The target was a DUF1684 domain-containing protein from Novosphingobium: MKRAARATLALLALVSSPMLLAQDRAPARGERVALALATAQNAQGKKDRRELASALAVIDRSGAHPLAEWNGTDPVPQWRALVPDTAPPMRGSPLGPGYRSGQIMGGRSESFEQVFLSGQKASIALSTPGNAPISLHVLDPERKPVCVIRNTKRTCHWVPIFTQRYTIEVHNSGDGVADYFLVID

The starting design was a 63-residue minibinder: QSSSSSLSEREREELARRILDRLREQWRYYFGQDGDGEVDEEEYEYYMRQAREQLRRYLRRQQ

Backbone model:
Amino acid sequence: MKRAARATLALLALVSSPMLLAQDRAPARGERVALALATAQNAQGKKDRRELASALAVIDRSGAHPLAEWNGTDPVPQWRALVPDTAPPMRGSPLGPGYRSGQIMGGRSESFEQVFLSGQKASIALSTPGNAPISLHVLDPERKPVCVIRNTKRTCHWVPIFTQRYTIEVHNSGDGVADYFLVID
Amino acid sequence: QSSSSSLSEREREELARRILDRLREQWRYYFGQDGDGEVDEEEYEYYMRQAREQLRRYLRRQQ
């Protein structure tokens, strides 16, 4: 598909400069939180308390919190109860990333709305504890995509021109039920 | 000539240019300069086209 050329160009840019990317590039805060959420779920399923505590430390240090309009069950307090002494002091962030989770049957989608502010960087990171092919589109009010997460691309970044409510659509193109985490920063 | 509630076509074009210039500056601030940003050129060009279309539709509704 011709859209794969953009993903290929992004991969080629990373590949064409691997030494620079490998030396000092760190994942963005939202991406670190998204990975930590998926890691925590896998660690809980494996009953690996050390890995769970390590993932929770990343989530806690980032100041992450559930998104205000998300009405699902927040797994973090439940995970925290499984590991003693997991709440170190927060380090310096006055505002943390917002997260939510979801579970989507194969071939299905779900959507919700999110406000993004004009002139302020918007970032979205997506993670899955499994290997299900979960994709995400951010659509403006006229349903034009401003951001797409698909395949190996797990993050989106842009600067909104208007403050408005965007639709975030998450799709599972696999054949089974899958969990995902989404982080907005 | 113009009132506070009415803009000429030239004034609307000038406003659109200023808004898009500020948007480009904000992208540069967040994502780096001279191609060192976190967003690749294809993604940037795609979004700038979409933002320009959004802005044109917005300005038509304000007439």

Every structure and binding outcome described here was predicted by computation, and none was measured.

The binder laid two helices, joined by a loop, against strands and loops of the target. The site included a largely hydrophobic stretch of the target, H157, W158, V159, I161 and F162, with K121 and K153 offering positive charge and D140 and E142 negative charge. Each round altered the working design, the best found up to that point.

## Round 1: Y30V+F31Y

In the first helix, Y30 lay against target Q120 and K121, and F31 against target K121, H157 and W158. The Y30V+F31Y variant was predicted to be a far weaker binder and was discarded. No reliable pose emerged. Losing a ring at 30 or adding a hydroxyl at 31 could each have been responsible.

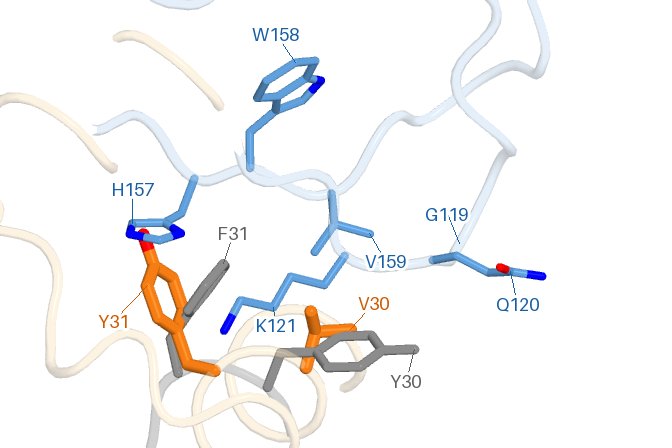
Y30V+F31Y laid onto the earlier pose near target Q120, K121, H157 and W158, with old side chains gray, new ones orange and target residues blue. Throughout, dashed lines are the polar contacts of just the one model drawn; the description keeps to bonds found in a majority of the models.

## Round 2: Q26L+Y46E

Q26 in the first helix and Y46 in the second were hydrogen-bonded to the target backbone, at G119 and P145 respectively. With Q26L+Y46E, the modelled binder gripped better and became the working design.

L26 rested on target G119 and V159, while E46 made no lasting contact. The pose shifted, bringing W27 and E43 to target H157 and Y30 to the G119 backbone. I19 left target I161, W27 left V159, and E38 lost its salt bridge to K121. Leucine plausibly suited the nonpolar V159, although the substitutions were never separated.

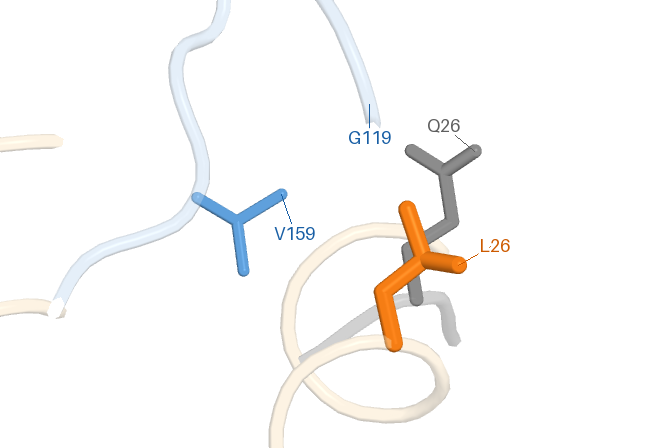
Q26L beside target G119 and V159.

## Round 3: Q54Y+R57G

In the second helix, Q54 touched target I161, while R57 formed salt bridges with target D140 and E142 and leaned on K144. Q54Y+R57G was predicted to reduce affinity sharply and was dropped. The complex could not be modelled confidently. Glycine removes the charge pairing and tends to destabilize helices, but the bulky tyrosine may also have contributed.

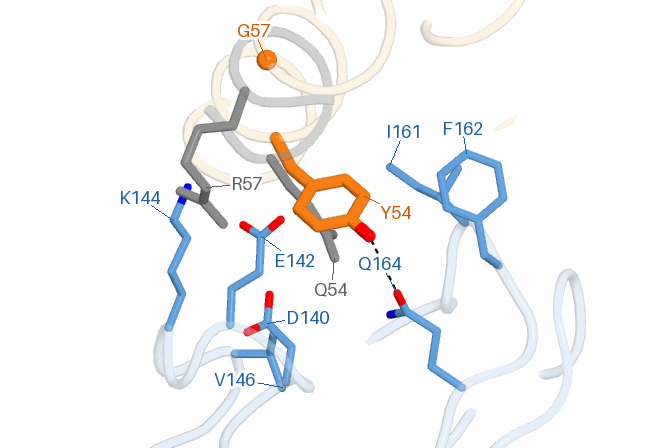
Q54Y+R57G near target D140, E142, K144 and I161.

## Round 4: E38P

E38, in the binder's loop, lay against target R25. The E38P variant was essentially no different in predicted binding and was not kept. Proline found no steady partner, the pose moved, and L55 lost target I161. Glutamate's contact here appeared dispensable.

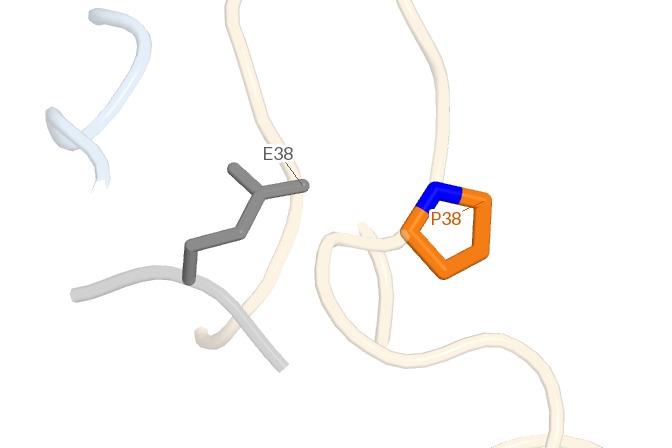
E38P, with the old binder laid onto the new pose and no target residue close enough to draw.

## Round 5: Y47L

From the second helix, Y47 covered target W158 and V159 and hydrogen-bonded to the V159 backbone. With Y47L, the computed grip was much worse, so tyrosine stayed. There was no dependable pose. Leucine is hydrophobic but lacks both the broad ring and the hydroxyl, either of which may have mattered.

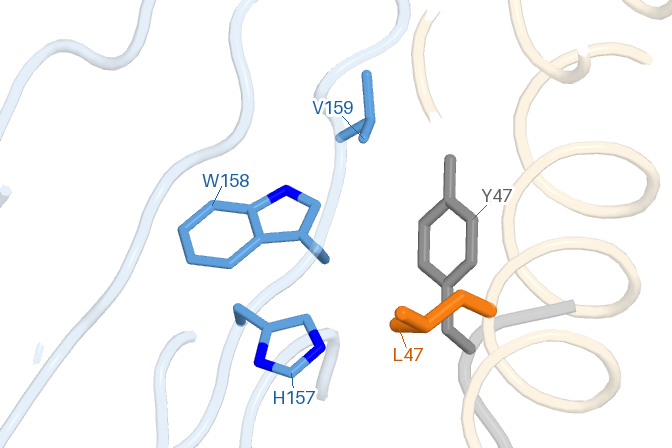
Y47L near target H157, W158 and V159.

## Round 6: E43D

E43, in the second helix, lay against target H157 and hydrogen-bonded to its backbone. E43D was predicted roughly to preserve affinity and was not adopted. The shorter acid formed a salt bridge with target K153 instead, and F31 lost contact with target W158. The new pairing may have offset the losses.

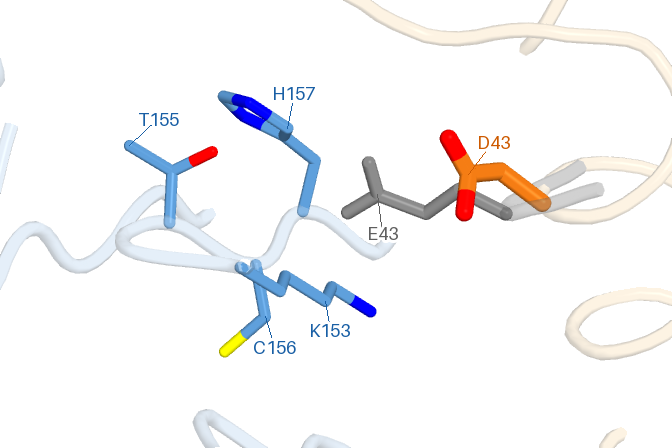
E43D near target K153 and H157.

## Round 7: G37E

G37, in the loop, only grazed target A26 and A28. The G37E variant was predicted to be a stronger binder and became the working design.

Glutamate reached target A28, formed a salt bridge with K121 and hydrogen-bonded to S123 and H157. As the pose adjusted, E43 gained a further hydrogen bond to target H157. The likely explanation was that a carboxylate now met a positive charge and hydrogen-bond donors that glycine, with no side chain, had left unused.

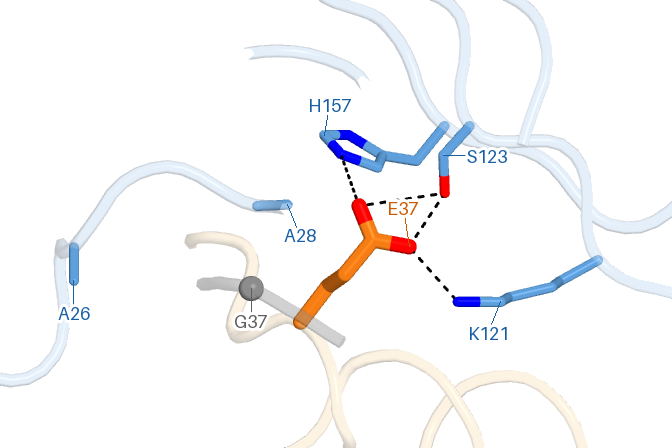
G37E among target A28, K121, S123 and H157.

## Round 8: Y30F+E38P

Y30 lay on target Q120, K121 and V159 and hydrogen-bonded to the G119 backbone, while E38 by now had no stable contact. With Y30F+E38P, the modelled binder gripped better, and both substitutions were carried forward.

F30 kept the packing without the hydrogen bond, suggesting that the hydroxyl was unnecessary. P38 settled against target R25 and may have stiffened the loop. E38P alone had made little difference, but that was before G37E, so the gain could not be assigned to either substitution.

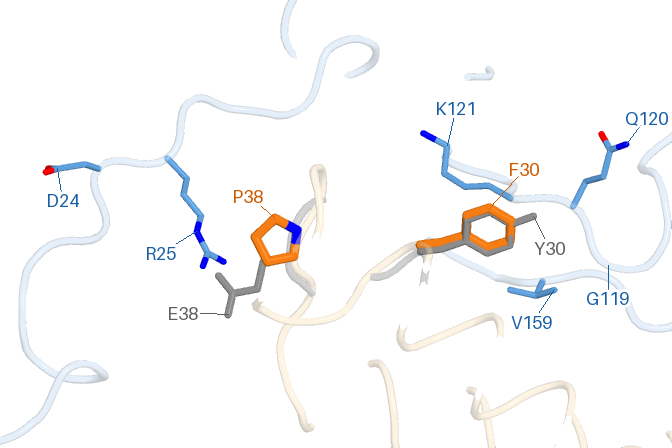
Y30F+E38P near target R25, Q120, K121 and V159.

## Round 9: Q54M

Q54 still rested against target I161. Q54M was predicted to reduce affinity greatly and was rejected. Methionine touched both I161 and F162 of the target, so the contacts did not explain the loss. Glutamine's polar amide may have been better suited to a position near target D140.

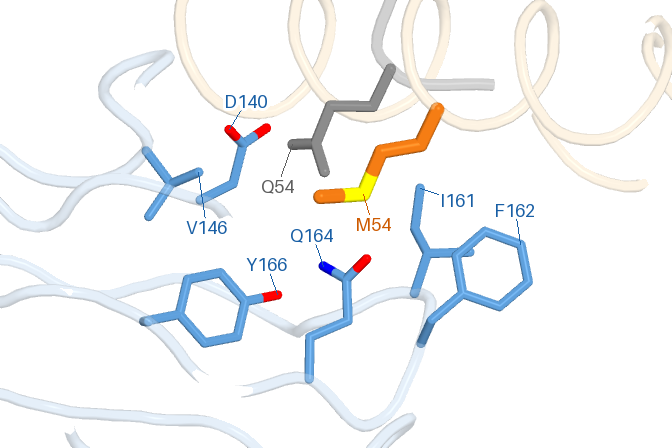
Q54M near target D140, I161 and F162.

## Round 10: Y47N+Q54M

Y47 engaged target W158 and V159, and Q54 target I161. The Y47N+Q54M variant was a much weaker binder in the prediction and was set aside. It yielded no trustworthy pose. Since Q54M alone had been costly, this round revealed little about asparagine at 47.

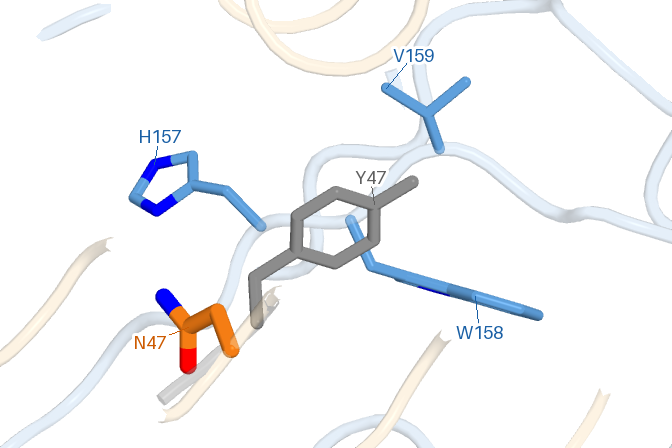
Y47N laid onto the earlier pose near target H157, W158 and V159.

## Round 11: F31A

F31 sat against target K121, H157 and W158. With F31A, the predicted grip was far worse, and phenylalanine was retained. The binder could not be placed with confidence. A methyl group probably could not fill the space between the target's rings and the hydrocarbon stem of its lysine.

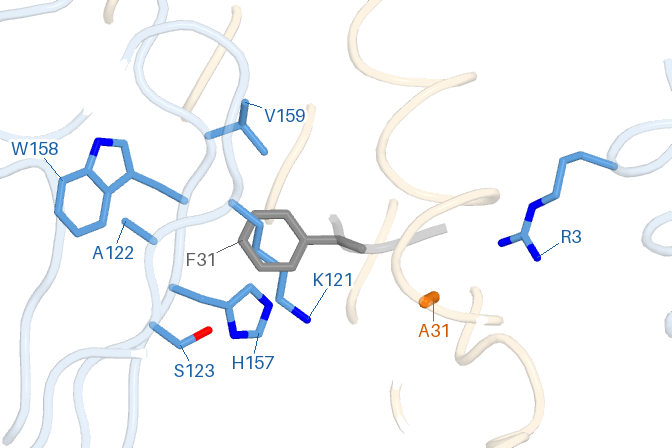
F31A near target K121, H157 and W158.

## Round 12: Q54I+R61E

Q54 contacted target I161, and R61, farther along the same helix, formed a salt bridge with target E142. Q54I+R61E was predicted to reduce affinity severely and was discarded. No convincing pose remained. The charge reversal would set one acid against another, while isoleucine, like methionine, removed the amide at 54. Either could have accounted for the loss.

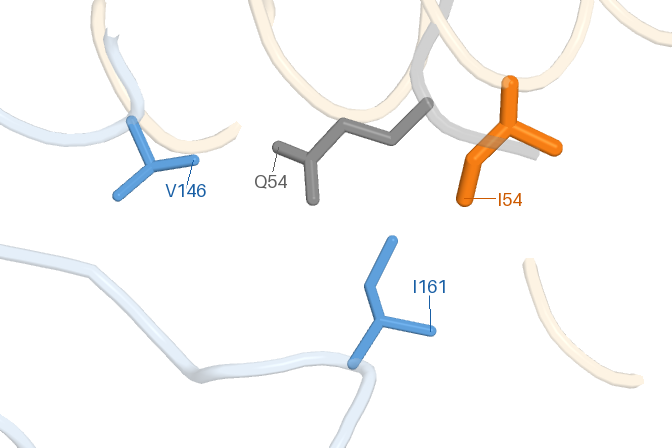
Q54I laid onto the earlier pose near target V146 and I161.

## Round 13: Y58F

Y58, in the second helix, lay against target F162. The Y58F variant was about equal to the working design in computed binding and was not taken up. Phenylalanine kept the same contact, implying that the hydroxyl added little.

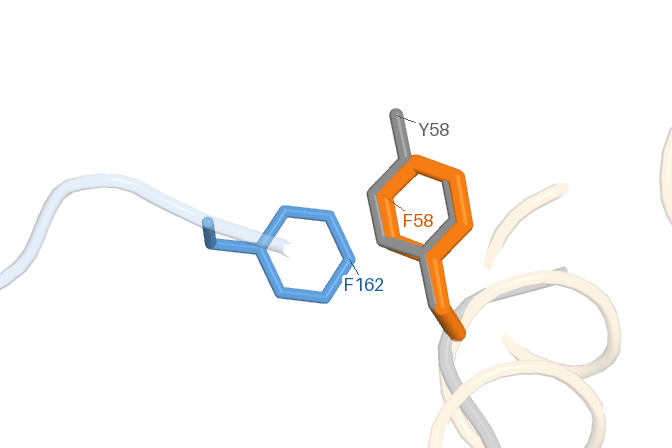
Y58F beside target F162.

## Round 14: V39A+E43L

V39 in the loop and E43 both touched target H157, with E43 also hydrogen-bonding to its side chain and backbone. With V39A+E43L, the modelled grip was much worse, and neither substitution was kept. The pose became uncertain. Leucine could supply neither glutamate's hydrogen bonds nor aspartate's salt bridge, but the smaller side chain at 39 may have shared the blame.

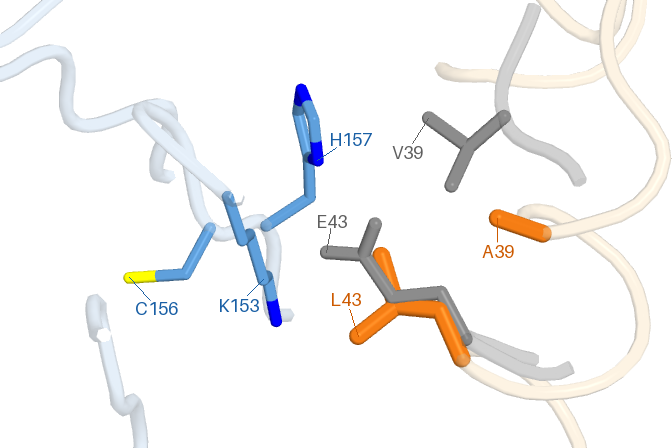
V39A+E43L laid onto the earlier pose near target K153 and H157.

## Round 15: Y47N

Y47, packed against target W158 and V159 and bonded to the V159 backbone, was now replaced by asparagine alone. Y47N was predicted to reduce affinity steeply and was rejected.

N47 touched target W158 and hydrogen-bonded to the H157 backbone instead. In the shifted pose, A51 met target I161 and F30 lost V159. Taken with Y47L, this suggested that neither a smaller hydrophobic group nor a short polar one could replace tyrosine's combination of reach, surface and hydrogen bonding.

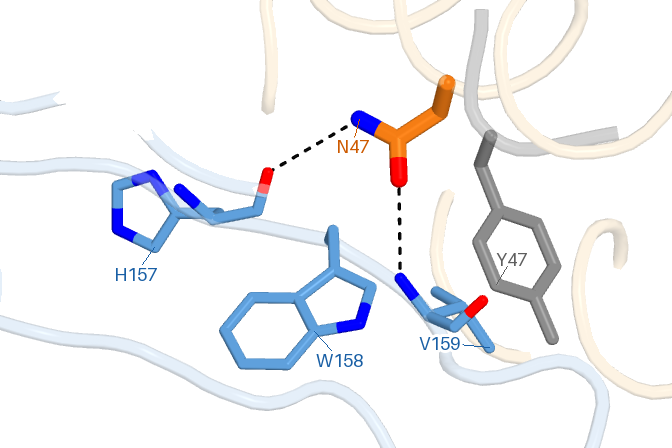
Y47N near target H157, W158 and V159.

## Round 16: L23M+F30L

In the first helix, L23 touched target I161, and F30 target Q120, K121 and V159. The L23M+F30L variant was expected to be a far weaker binder and was dropped. It had no well-defined pose. As with Y30V, an aromatic ring had been lost at 30, although a second substitution clouded both results.

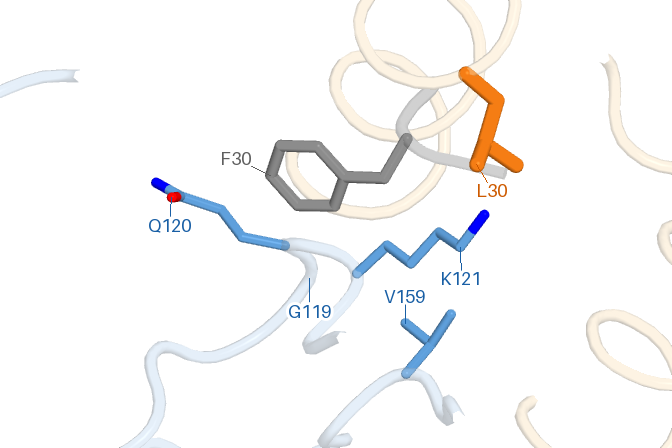
F30L near target Q120, K121 and V159.

## Round 17: L15I

L15, in the first helix, had no persistent contact with the target. With L15I, the predicted grip was about the same, and leucine stayed. Isoleucine made no steady contact either, as might be expected of a conservative exchange outside the interface.

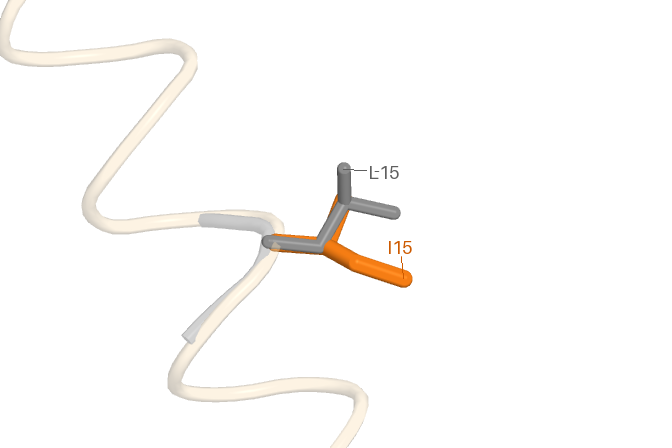
L15I, with no target residue close enough to draw.

## What the target wanted

The best design was that of round 8, carrying Q26L+Y30F+G37E+E38P+Y46E: QSSSSSLSEREREELARRILDRLRELWRYFFGQDGDEPVDEEEYEEYMRQAREQLRRYLRRQQ

It had a confidently modelled interface and was predicted to bind far better than the starting design.

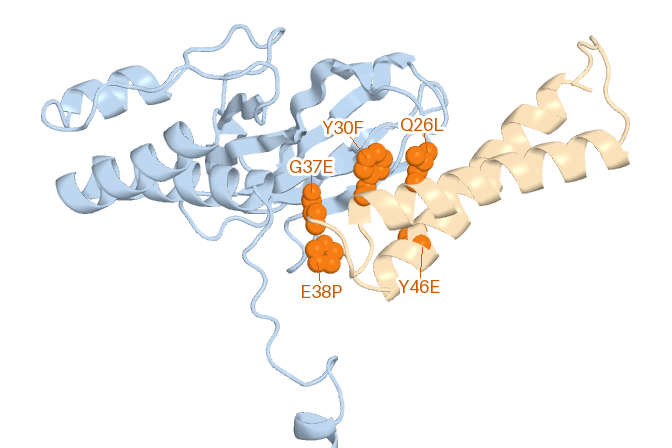
The final complex, with the target pale blue, the binder pale orange and side chains that differ from the start as orange spheres.

The predictions favored large aromatic side chains around target H157, W158 and V159, most clearly the binder's F31 and Y47. A ring also appeared useful at binder position 30, while either phenylalanine or tyrosine served at 58, against target F162. The binder's L23, L26, W27, P38, V39 and L55 completed the packing, though none was shown individually to be necessary.

Around this core, the predictions favored complementary polar groups: glutamate at 37 for target K121, S123 and H157, an acid at 43 for target H157 or K153, and glutamine at 54. Arginines at 57 and 61 matched the target's acidic D140 and E142, although they were replaced only alongside Q54. The changes to avoid, on these predictions, were shrinking F31 or Y47, making position 54 hydrophobic and, less certainly, removing the ring at 30 or disturbing the charges at 43, 57 and 61.